Student: The binder covers a mostly helical surface of the ribonuclease VapC from Gammaproteobacteria, where leucines, phenylalanines and methionines lie among polar side chains.

The target is: MLDTNIVSYFFRKNETVLAKLNAISLENLCISSITAAELIYGAEKRKNAKLSEMVALFLASMEIYDWNYVVAQRYGKLRAELEKSGNVMGNLDLMIAAHALSQNCILVTNDNAFQMIQNLNIENWTLMK

The starting design, a 63-residue minibinder, is: MRLRSIAIRALRFFKDSGIDDEDAKILIKELEKFIKKYGNSDEDKKKIAQLIFKLLIYIVRNL

Modelled complex:
Amino acid sequence: MLDTNIVSYFFRKNETVLAKLNAISLENLCISSITAAELIYGAEKRKNAKLSEMVALFLASMEIYDWNYVVAQRYGKLRAELEKSGNVMGNLDLMIAAHALSQNCILVTNDNAFQMIQNLNIENWTLMK
Amino acid sequence: MRLRSIAIRALRFFKDSGIDDEDAKILIKELEKFIKKYGNSDEDKKKIAQLIFKLLIYIVRNL
């Protein structure tokens, strides 16, 4: 499951992200509908016709999982646990983390804050290794 | 919607991007074939998505 930052690195021609995406089978890729929403917002905000078309084509090629009631139940428990331990994470990032856990996906991100989430498998495709 | 209509839109976008590379031209021709022949099956939809994605990677590398 790709987070929004990794998709942004793809559009910015990050060579390590491009190499990973070129090597992986598309059937092993997915995004959350939360990430889809952020990408659509980013395209609308910039008002660039070429970028908007590239985002639309990217989304049309991807498996997009809906953020649903089952994910909401996991999110609520996860958020309450993190707040009890004094840990703070952005709400959208935590929604994506709960979604990756619910789908049993590896979360692809460059944000080390996700390491605080127990049982979440993480890969950082901005790193060479 | 219509993955077939997205594929036609993608084809126009890729052609208008001025792609000159022979490998990309092969992928464009494969996309044209799938639009004409296979646009309705789940297998064809997956192949069209793969072609769109590979061409998108190519365009990003050559911007």
């Amino acid at each position: 499951m790709l987070d929004t930052n990794i998709v942004s690195y793809f559009f910015r021609k990050n060579e390590t992200v491009l190499a990973k995406l070129n090597a992986i089978s598309l059937e092993n890729l997915c995004i959350s509908s939360i990430t889809a929403a952020e990408l659509i917002y980013g395209a609308e905000k910039r008002k660039n016709a070429k970028l908007s078309e590239m985002v639309a084509l990217f989304l049309a090629s991807m498996e997009i999982y809906d953020w649903n009631y089952v994910v909401a139940q996991r999110y609520g428990k996860l958020r309450a646990e993190l707040e009890k331990s004094g840990n703070v994470m952005g709400n959208l990032d935590l929604m994506i983390a709960a979604h990756a856990l619910s789908q049993n996906c590896i979360l692809v991100t460059n944000d080390n804050a996700f390491q605080m989430i127990q049982n979440l498998n993480i890969e950082n495709w901005t790193l060479m290794k | 919607m219509r993955l077939r209509s997205i594929a036609i839109r993608a084809l126009r976008f890729f052609k208008d991007s001025g792609i000159d590379d022979e490998d990309a031209k092969i992928l464009i021709k494969e996309l044209e074939k799938f639009i004409k022949k296979y646009g309705n099956s789940d297998e064809d939809k997956k192949k069209i998505a793969q072609l769109i994605f590979k061409l998108l990677i190519y365009i990003v590398r050559n911007l």

Tutor: The binder meets that surface mainly with its first and third helices. All structures and outcomes here come from computation, not from laboratory measurement.

Student: The first step is Leu56Arg. The binder's Leu56, in the third helix, rests against the target's Met54, Leu57 and Phe58. What happens?

Tutor: Predicted affinity decreases sharply, and the model can no longer place the binder reliably. Burying a charge among those hydrophobic side chains is probably too costly. The starting design remains the running best.

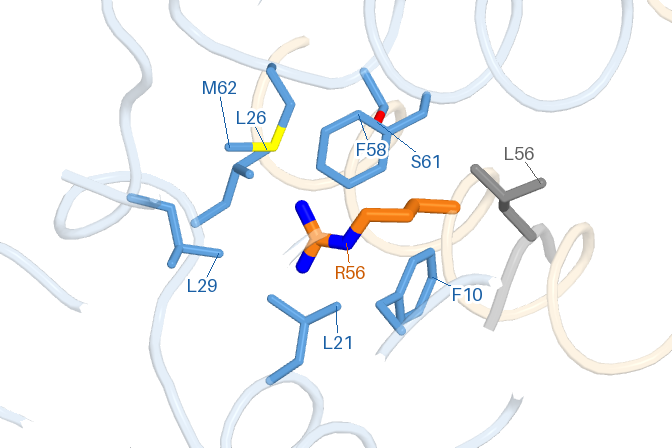
Leu56Arg is shown with target residues including Phe10 and Phe58, with the old side chain gray, the new one orange and the target's residues blue. The close-ups each come from a single predicted structure, whose polar contacts are dashed; some don't hold up in repeat predictions, and the text doesn't count them.

Student: What about Arg9Lys? Arg9, in the first helix, lies against the target's Glu53 and forms a salt bridge with it.

Tutor: The modelled interaction is essentially unchanged, so Arg9 stays. Lysine makes no lasting contact, which suggests that this bridge contributes little.

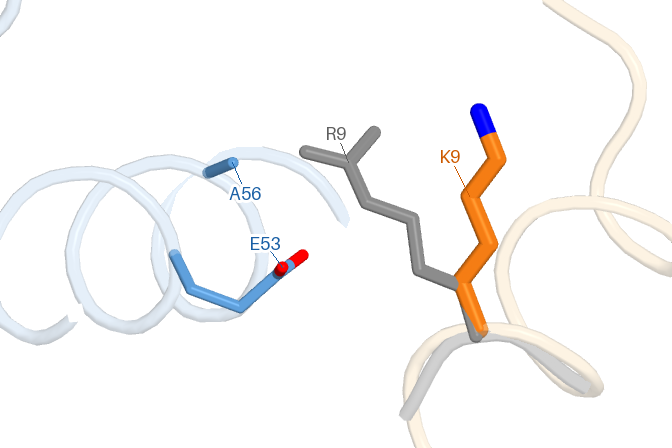
Arg9Lys is shown with the target's Glu53 and Ala56.

Student: Next come Arg9Ala, Ala10Met and Leu56Ile together. Arg9 pairs with the target's Glu53, Ala10 touches its Leu57, and Leu56 meets its Met54, Leu57 and Phe58.

Tutor: The modelled interaction gets much weaker, and the set is dropped. Ala9 only grazes the target's Leu57, Met10 rests on it, and Ile56 trades Met54 for Phe10. The binder's Phe14, Ala49 and Ile52 also lose contacts. The helices may sit differently, but no single change can be blamed.

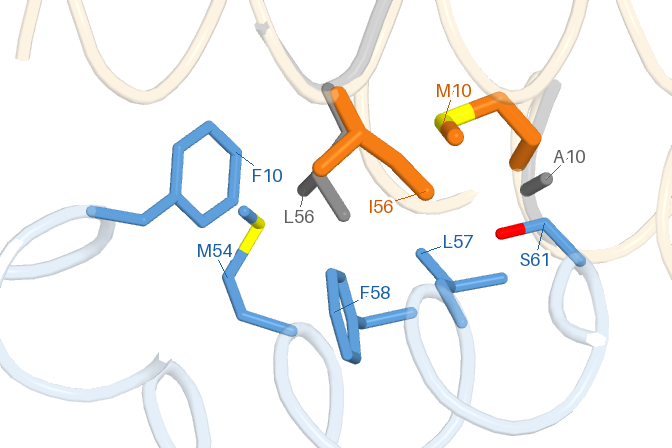
Leu56Ile and Ala10Met are shown with the target's Phe10, Met54, Leu57, Phe58 and Ser61.

Student: And Lys54Ala, at a third-helix position with no stable target contact?

Tutor: Predicted affinity holds level, and Lys54 stays. Alanine makes no contact either. The binder's Lys46 gains a salt bridge to the target's Glu27 while its Val60 loses Phe11, with no evident net effect.

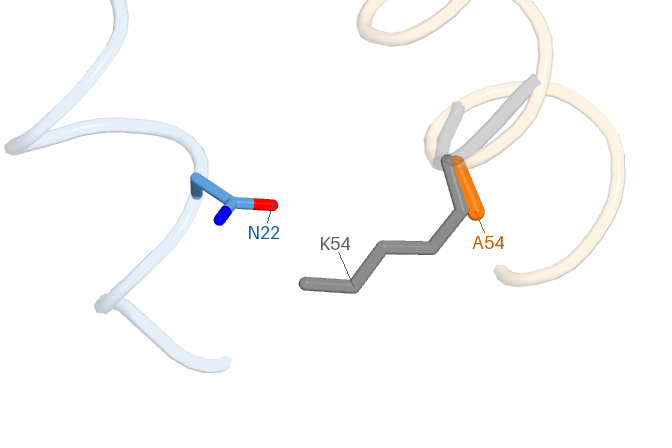
Lys54Ala is shown with the target's Asn22.

Student: The binder's Arg61 forms a salt bridge with the target's Glu15 and leans on Leu18. How does Arg61Lys fare?

Tutor: About the same in predicted affinity, so it is not adopted. Lysine merely brushes the target's Lys13, Leu18 and Asn22, so this bridge also seems dispensable.

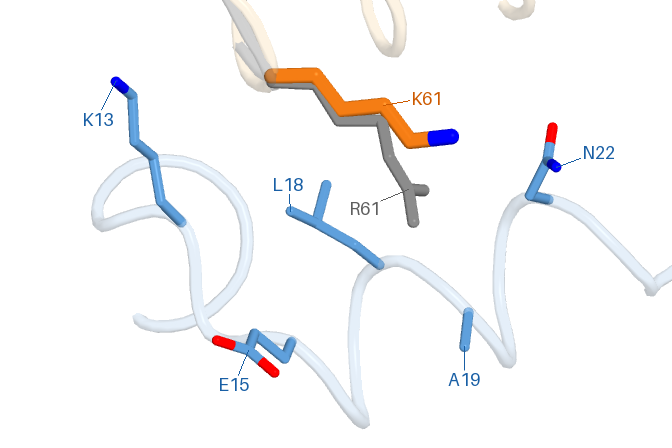
Arg61Lys is shown with target residues including Lys13, Glu15, Leu18 and Asn22.

Student: Now take Phe14Arg, Val60Leu and Arg61Gln. Phe14 touches the target's Leu57, Val60 nestles among its Phe10, Phe11, Lys13 and Leu18, and Arg61 reaches Glu15 and Leu18.

Tutor: Predicted affinity decreases, and none is kept. Arg14 has no lasting contact, Leu60 retains only Phe10, and Gln61 skims Leu18 and Asn22. The binder's Phe53 gains Ser61, but its Leu63 loses Met54. Thinner hydrophobic packing is a plausible cause, though the changes cannot be separated.

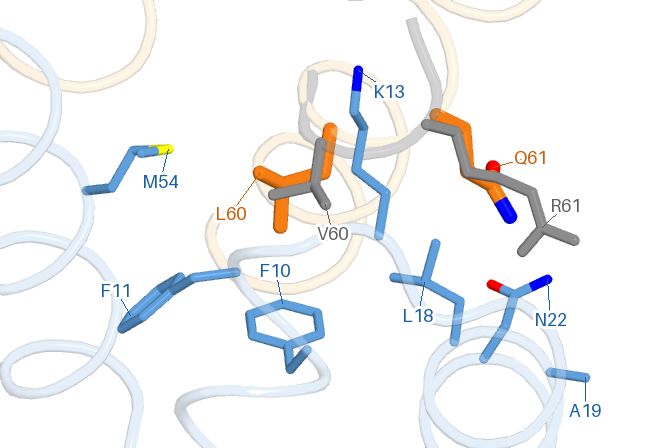
Val60Leu and Arg61Gln are shown with target residues including Phe10, Phe11, Leu18 and Asn22.

Student: What does Leu63Gln do? Leu63 ends the binder, just past the third helix, and lies on the target's Met54.

Tutor: The modelled interaction gets stronger, making this the running best. Gln63 hydrogen-bonds to the backbone of the target's Phe11. An amide may suit this chain end because it can satisfy a backbone group, which leucine's side chain cannot.

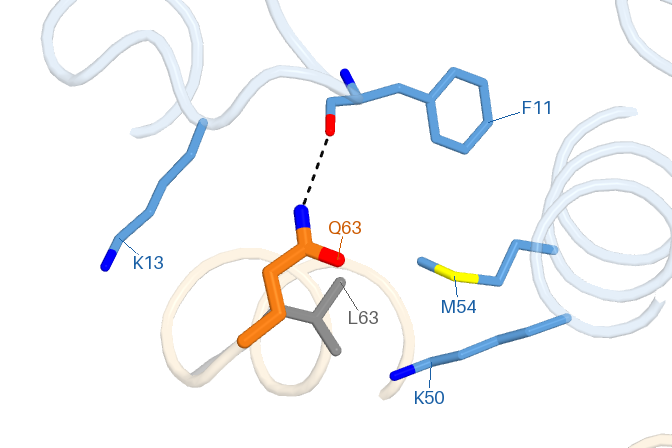
Leu63Gln is shown with the target's Phe11, Lys13, Lys50 and Met54.

Student: On that design, what about Val60Ile? The valine touches the target's Phe10, Phe11, Lys13 and Leu18.

Tutor: Predicted affinity hardly moves, so valine stays. Isoleucine keeps those neighbours and adds Met54, and the backbone of the binder's Gln63 bonds to Lys13. The site seems to have room for an extra carbon without rewarding it.

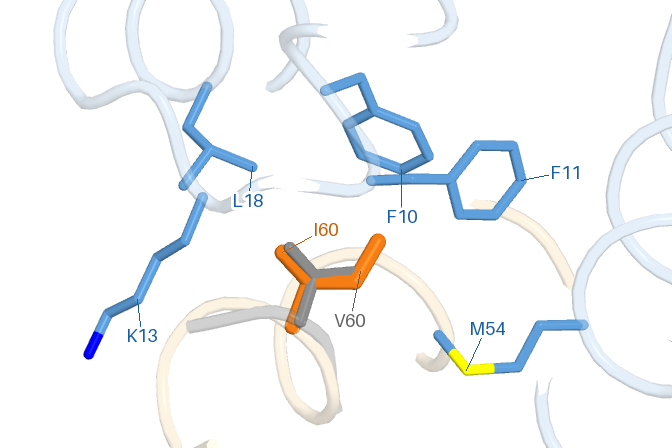
Val60Ile is shown with the target's Phe10, Phe11, Lys13, Leu18 and Met54.

Student: And Val60Leu, replacing that same valine?

Tutor: The modelled interaction is again comparable, and the change is set aside. Leucine reaches the same residues as isoleucine. The binder's Arg61 swaps a backbone hydrogen bond to Lys13 for the Glu15 salt bridge, and its Ile59 loses Met54. This tolerance hints that leucine alone does not explain the earlier decrease with Phe14Arg and Arg61Gln.

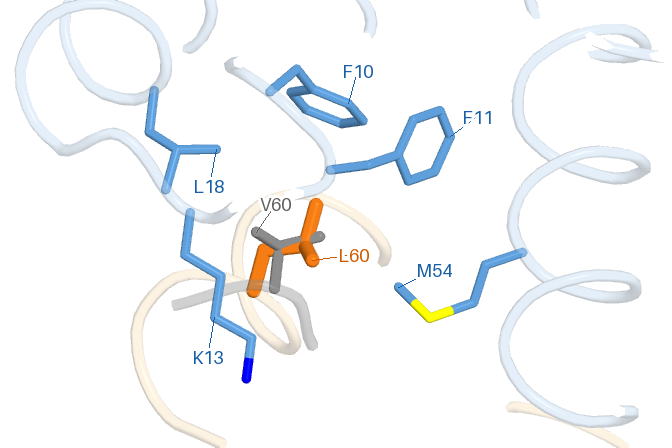
Val60Leu is shown with the target's Phe10, Phe11, Lys13, Leu18 and Met54.

Student: The next step combines Phe13Lys, Leu56Phe and Arg61Glu. Phe13, in the first helix, covers the target's Lys50, Glu53, Met54 and Leu57. Leu56 meets its Met54, Leu57 and Phe58, while Arg61 touches Leu18 and bonds through its backbone to Lys13.

Tutor: Predicted affinity decreases steeply, leaving no dependable binding arrangement, and all are discarded. Losing a broad aromatic contact, crowding position 56 or putting an acid near the target's Glu15 could each contribute.

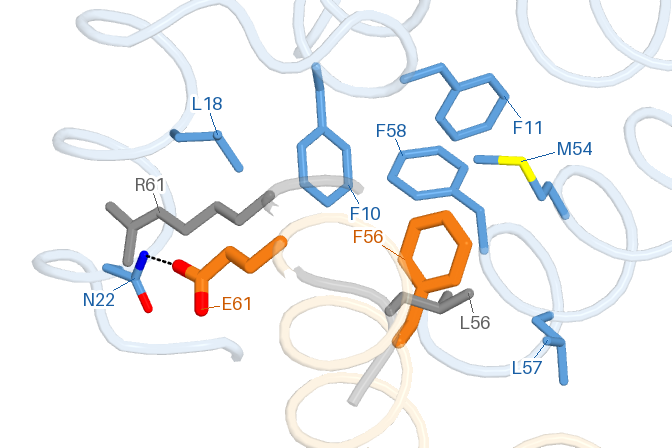
Leu56Phe and Arg61Glu are shown with target residues including Phe10, Leu18, Met54, Leu57 and Phe58.

Student: How about Phe34Val, Gln50Tyr and Val60Ile? Phe34, in the second helix, has no regular target contact. Gln50, in the third, lies on the target's Leu26, and Val60 sits among Phe10, Phe11, Lys13 and Leu18.

Tutor: Predicted affinity increases, and all three enter the running best. Val34 stays off the target, Tyr50 only grazes Leu26, and Ile60 adds Met54. The binder's Lys54 now hydrogen-bonds to the side chain and backbone of Asn22, while its Ile57 loses Leu21. Val60Ile alone makes no difference, so the gain presumably needs at least one of the other changes.

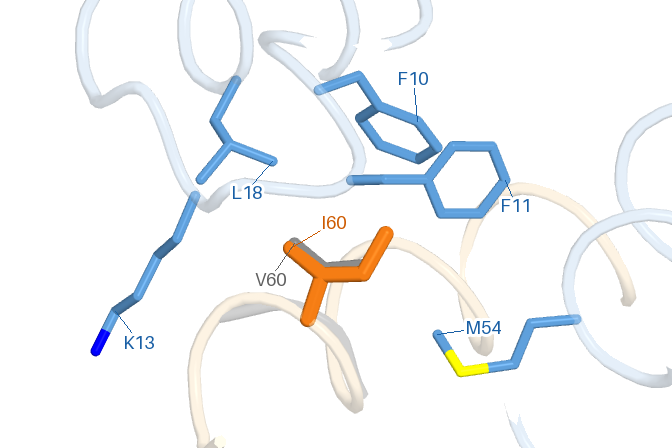
Val60Ile is shown with the target's Phe10, Phe11, Lys13, Leu18 and Met54.

Student: Then there is Gly39Pro, in a binder loop that makes no steady contact with the target.

Tutor: The modelled interaction gets stronger, so proline joins the running best. It makes no contact either. The backbone of the binder's Gln63 gains a bond to Lys13, while its Ile6 and Ala10 lose Ala60 and Leu57, respectively. These contacts do not clearly explain the result; proline may stiffen the loop.

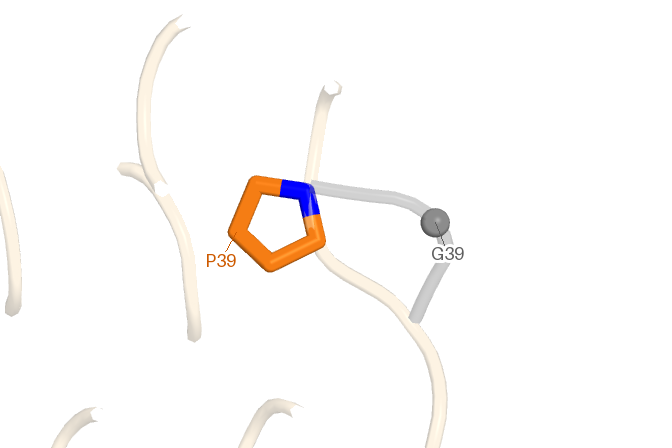
Gly39Pro is shown, with no target residue close enough to be drawn.

Student: What of Phe13Tyr, Ile57Val and Arg61Ile? Phe13 spans the target's Lys50, Glu53, Met54 and Leu57. The binder's Ile57 touches Phe10 and Asn22, and Arg61's backbone bonds to Lys13.

Tutor: This time the modelled interaction gets weaker, and the running best stands. Tyr13 holds only Glu53 and Leu57, Val57 keeps isoleucine's neighbours, and Ile61 retains the backbone bond and adds Leu18. The binder's Leu56 also loses Met54. Poorer coverage of that methionine may matter, but no change is isolated.

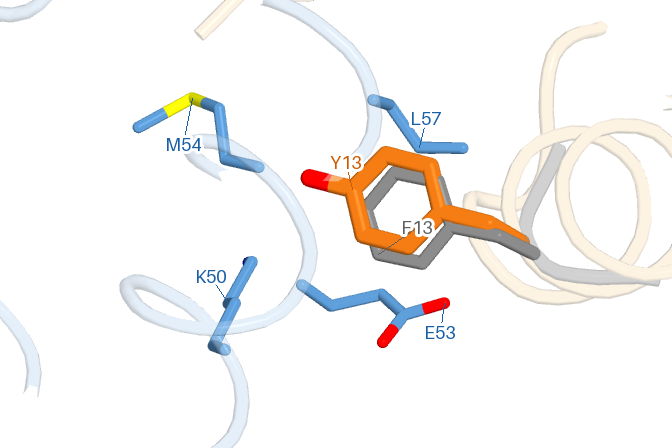
Phe13Tyr is shown with the target's Lys50, Glu53, Met54 and Leu57.

Student: The binder's Phe53, in the third helix, sits against the target's Leu21, Leu26, Leu29 and Met62. What follows from Phe53His?

Tutor: Little difference in predicted affinity, so phenylalanine stays. Histidine keeps Leu21 and Leu26 and hydrogen-bonds to Leu21's backbone, perhaps offsetting the lost packing.

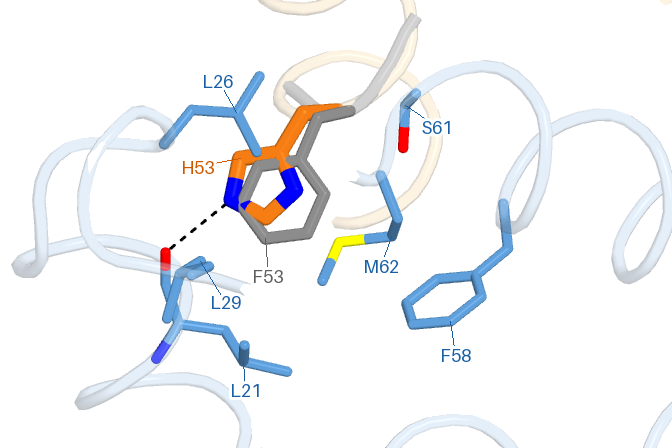
Phe53His is shown with target residues including Leu21, Leu26, Leu29 and Met62.

Student: And Tyr50Leu, where the tyrosine just brushes the target's Leu26?

Tutor: The modelled interaction stays much as it is, and Tyr50 remains. Leucine settles onto Leu26, but the binder's Lys54 loses its bonds to Asn22, so the effects may cancel.

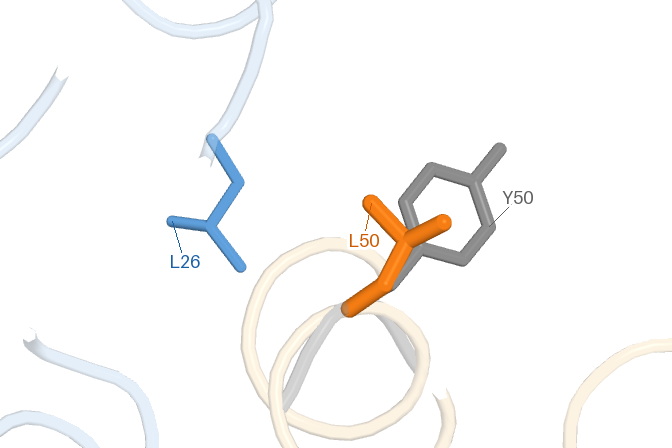
Tyr50Leu is shown with the target's Leu26.

Student: What about Arg2Ser, at a first-helix position with no persistent target contact?

Tutor: Predicted affinity is practically unaffected, and Arg2 stays. Serine makes no contact either, which probably explains the indifference.

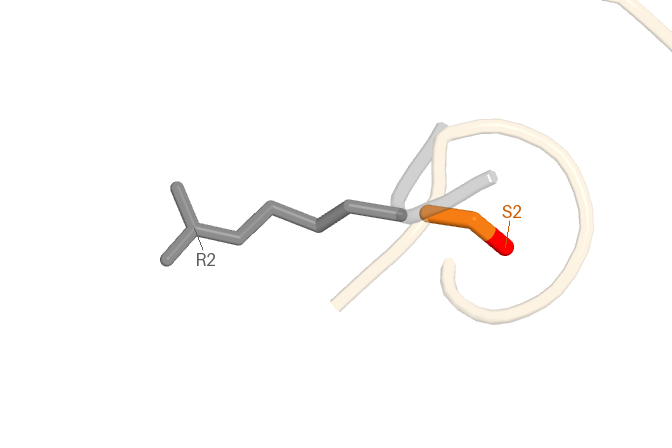
Arg2Ser is shown, with no target residue close enough to be drawn.

Student: Which design comes out best overall?

Tutor: The one carrying Phe34Val, Gly39Pro, Gln50Tyr, Val60Ile and Leu63Gln. Its predicted affinity is far higher than the starting design's, and its interface is modelled with confidence.

Its sequence is: MRLRSIAIRALRFFKDSGIDDEDAKILIKELEKVIKKYPNSDEDKKKIAYLIFKLLIYIIRNQ

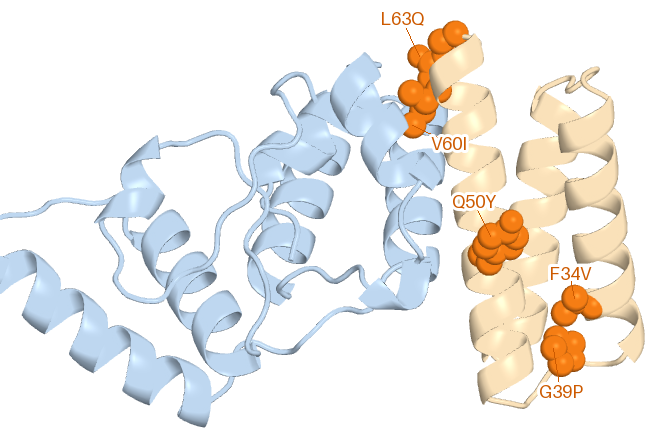
The whole final complex is shown with the target pale blue, the binder pale orange and the side chains that differ from the start as orange spheres.

Student: So what does this target want from a binder?

Tutor: The predictions favor hydrophobic coverage of the target's Met54, Leu57 and Phe58, supplied by the binder's Leu56 with help from Phe13 and Ile52. The binder's Ile57 and position 60 cover Phe10, and valine, isoleucine or leucine serves at 60. Position 53 accepts phenylalanine or histidine against the target's Leu21 and Leu26.

Toward the edges, they favor glutamine at 63, near the target's Phe11 and Lys13, and proline in the loop at 39. The salt bridges from the binder's Arg9 and Arg61 appear optional, and its Lys54 bonds to Asn22 are not shown to be essential. Above all, avoid arginine at 56. Be wary too of other replacements for Leu56, or of polar ones for Phe13 and Phe14, although those weaken the modelled interaction in combinations and are never tested alone.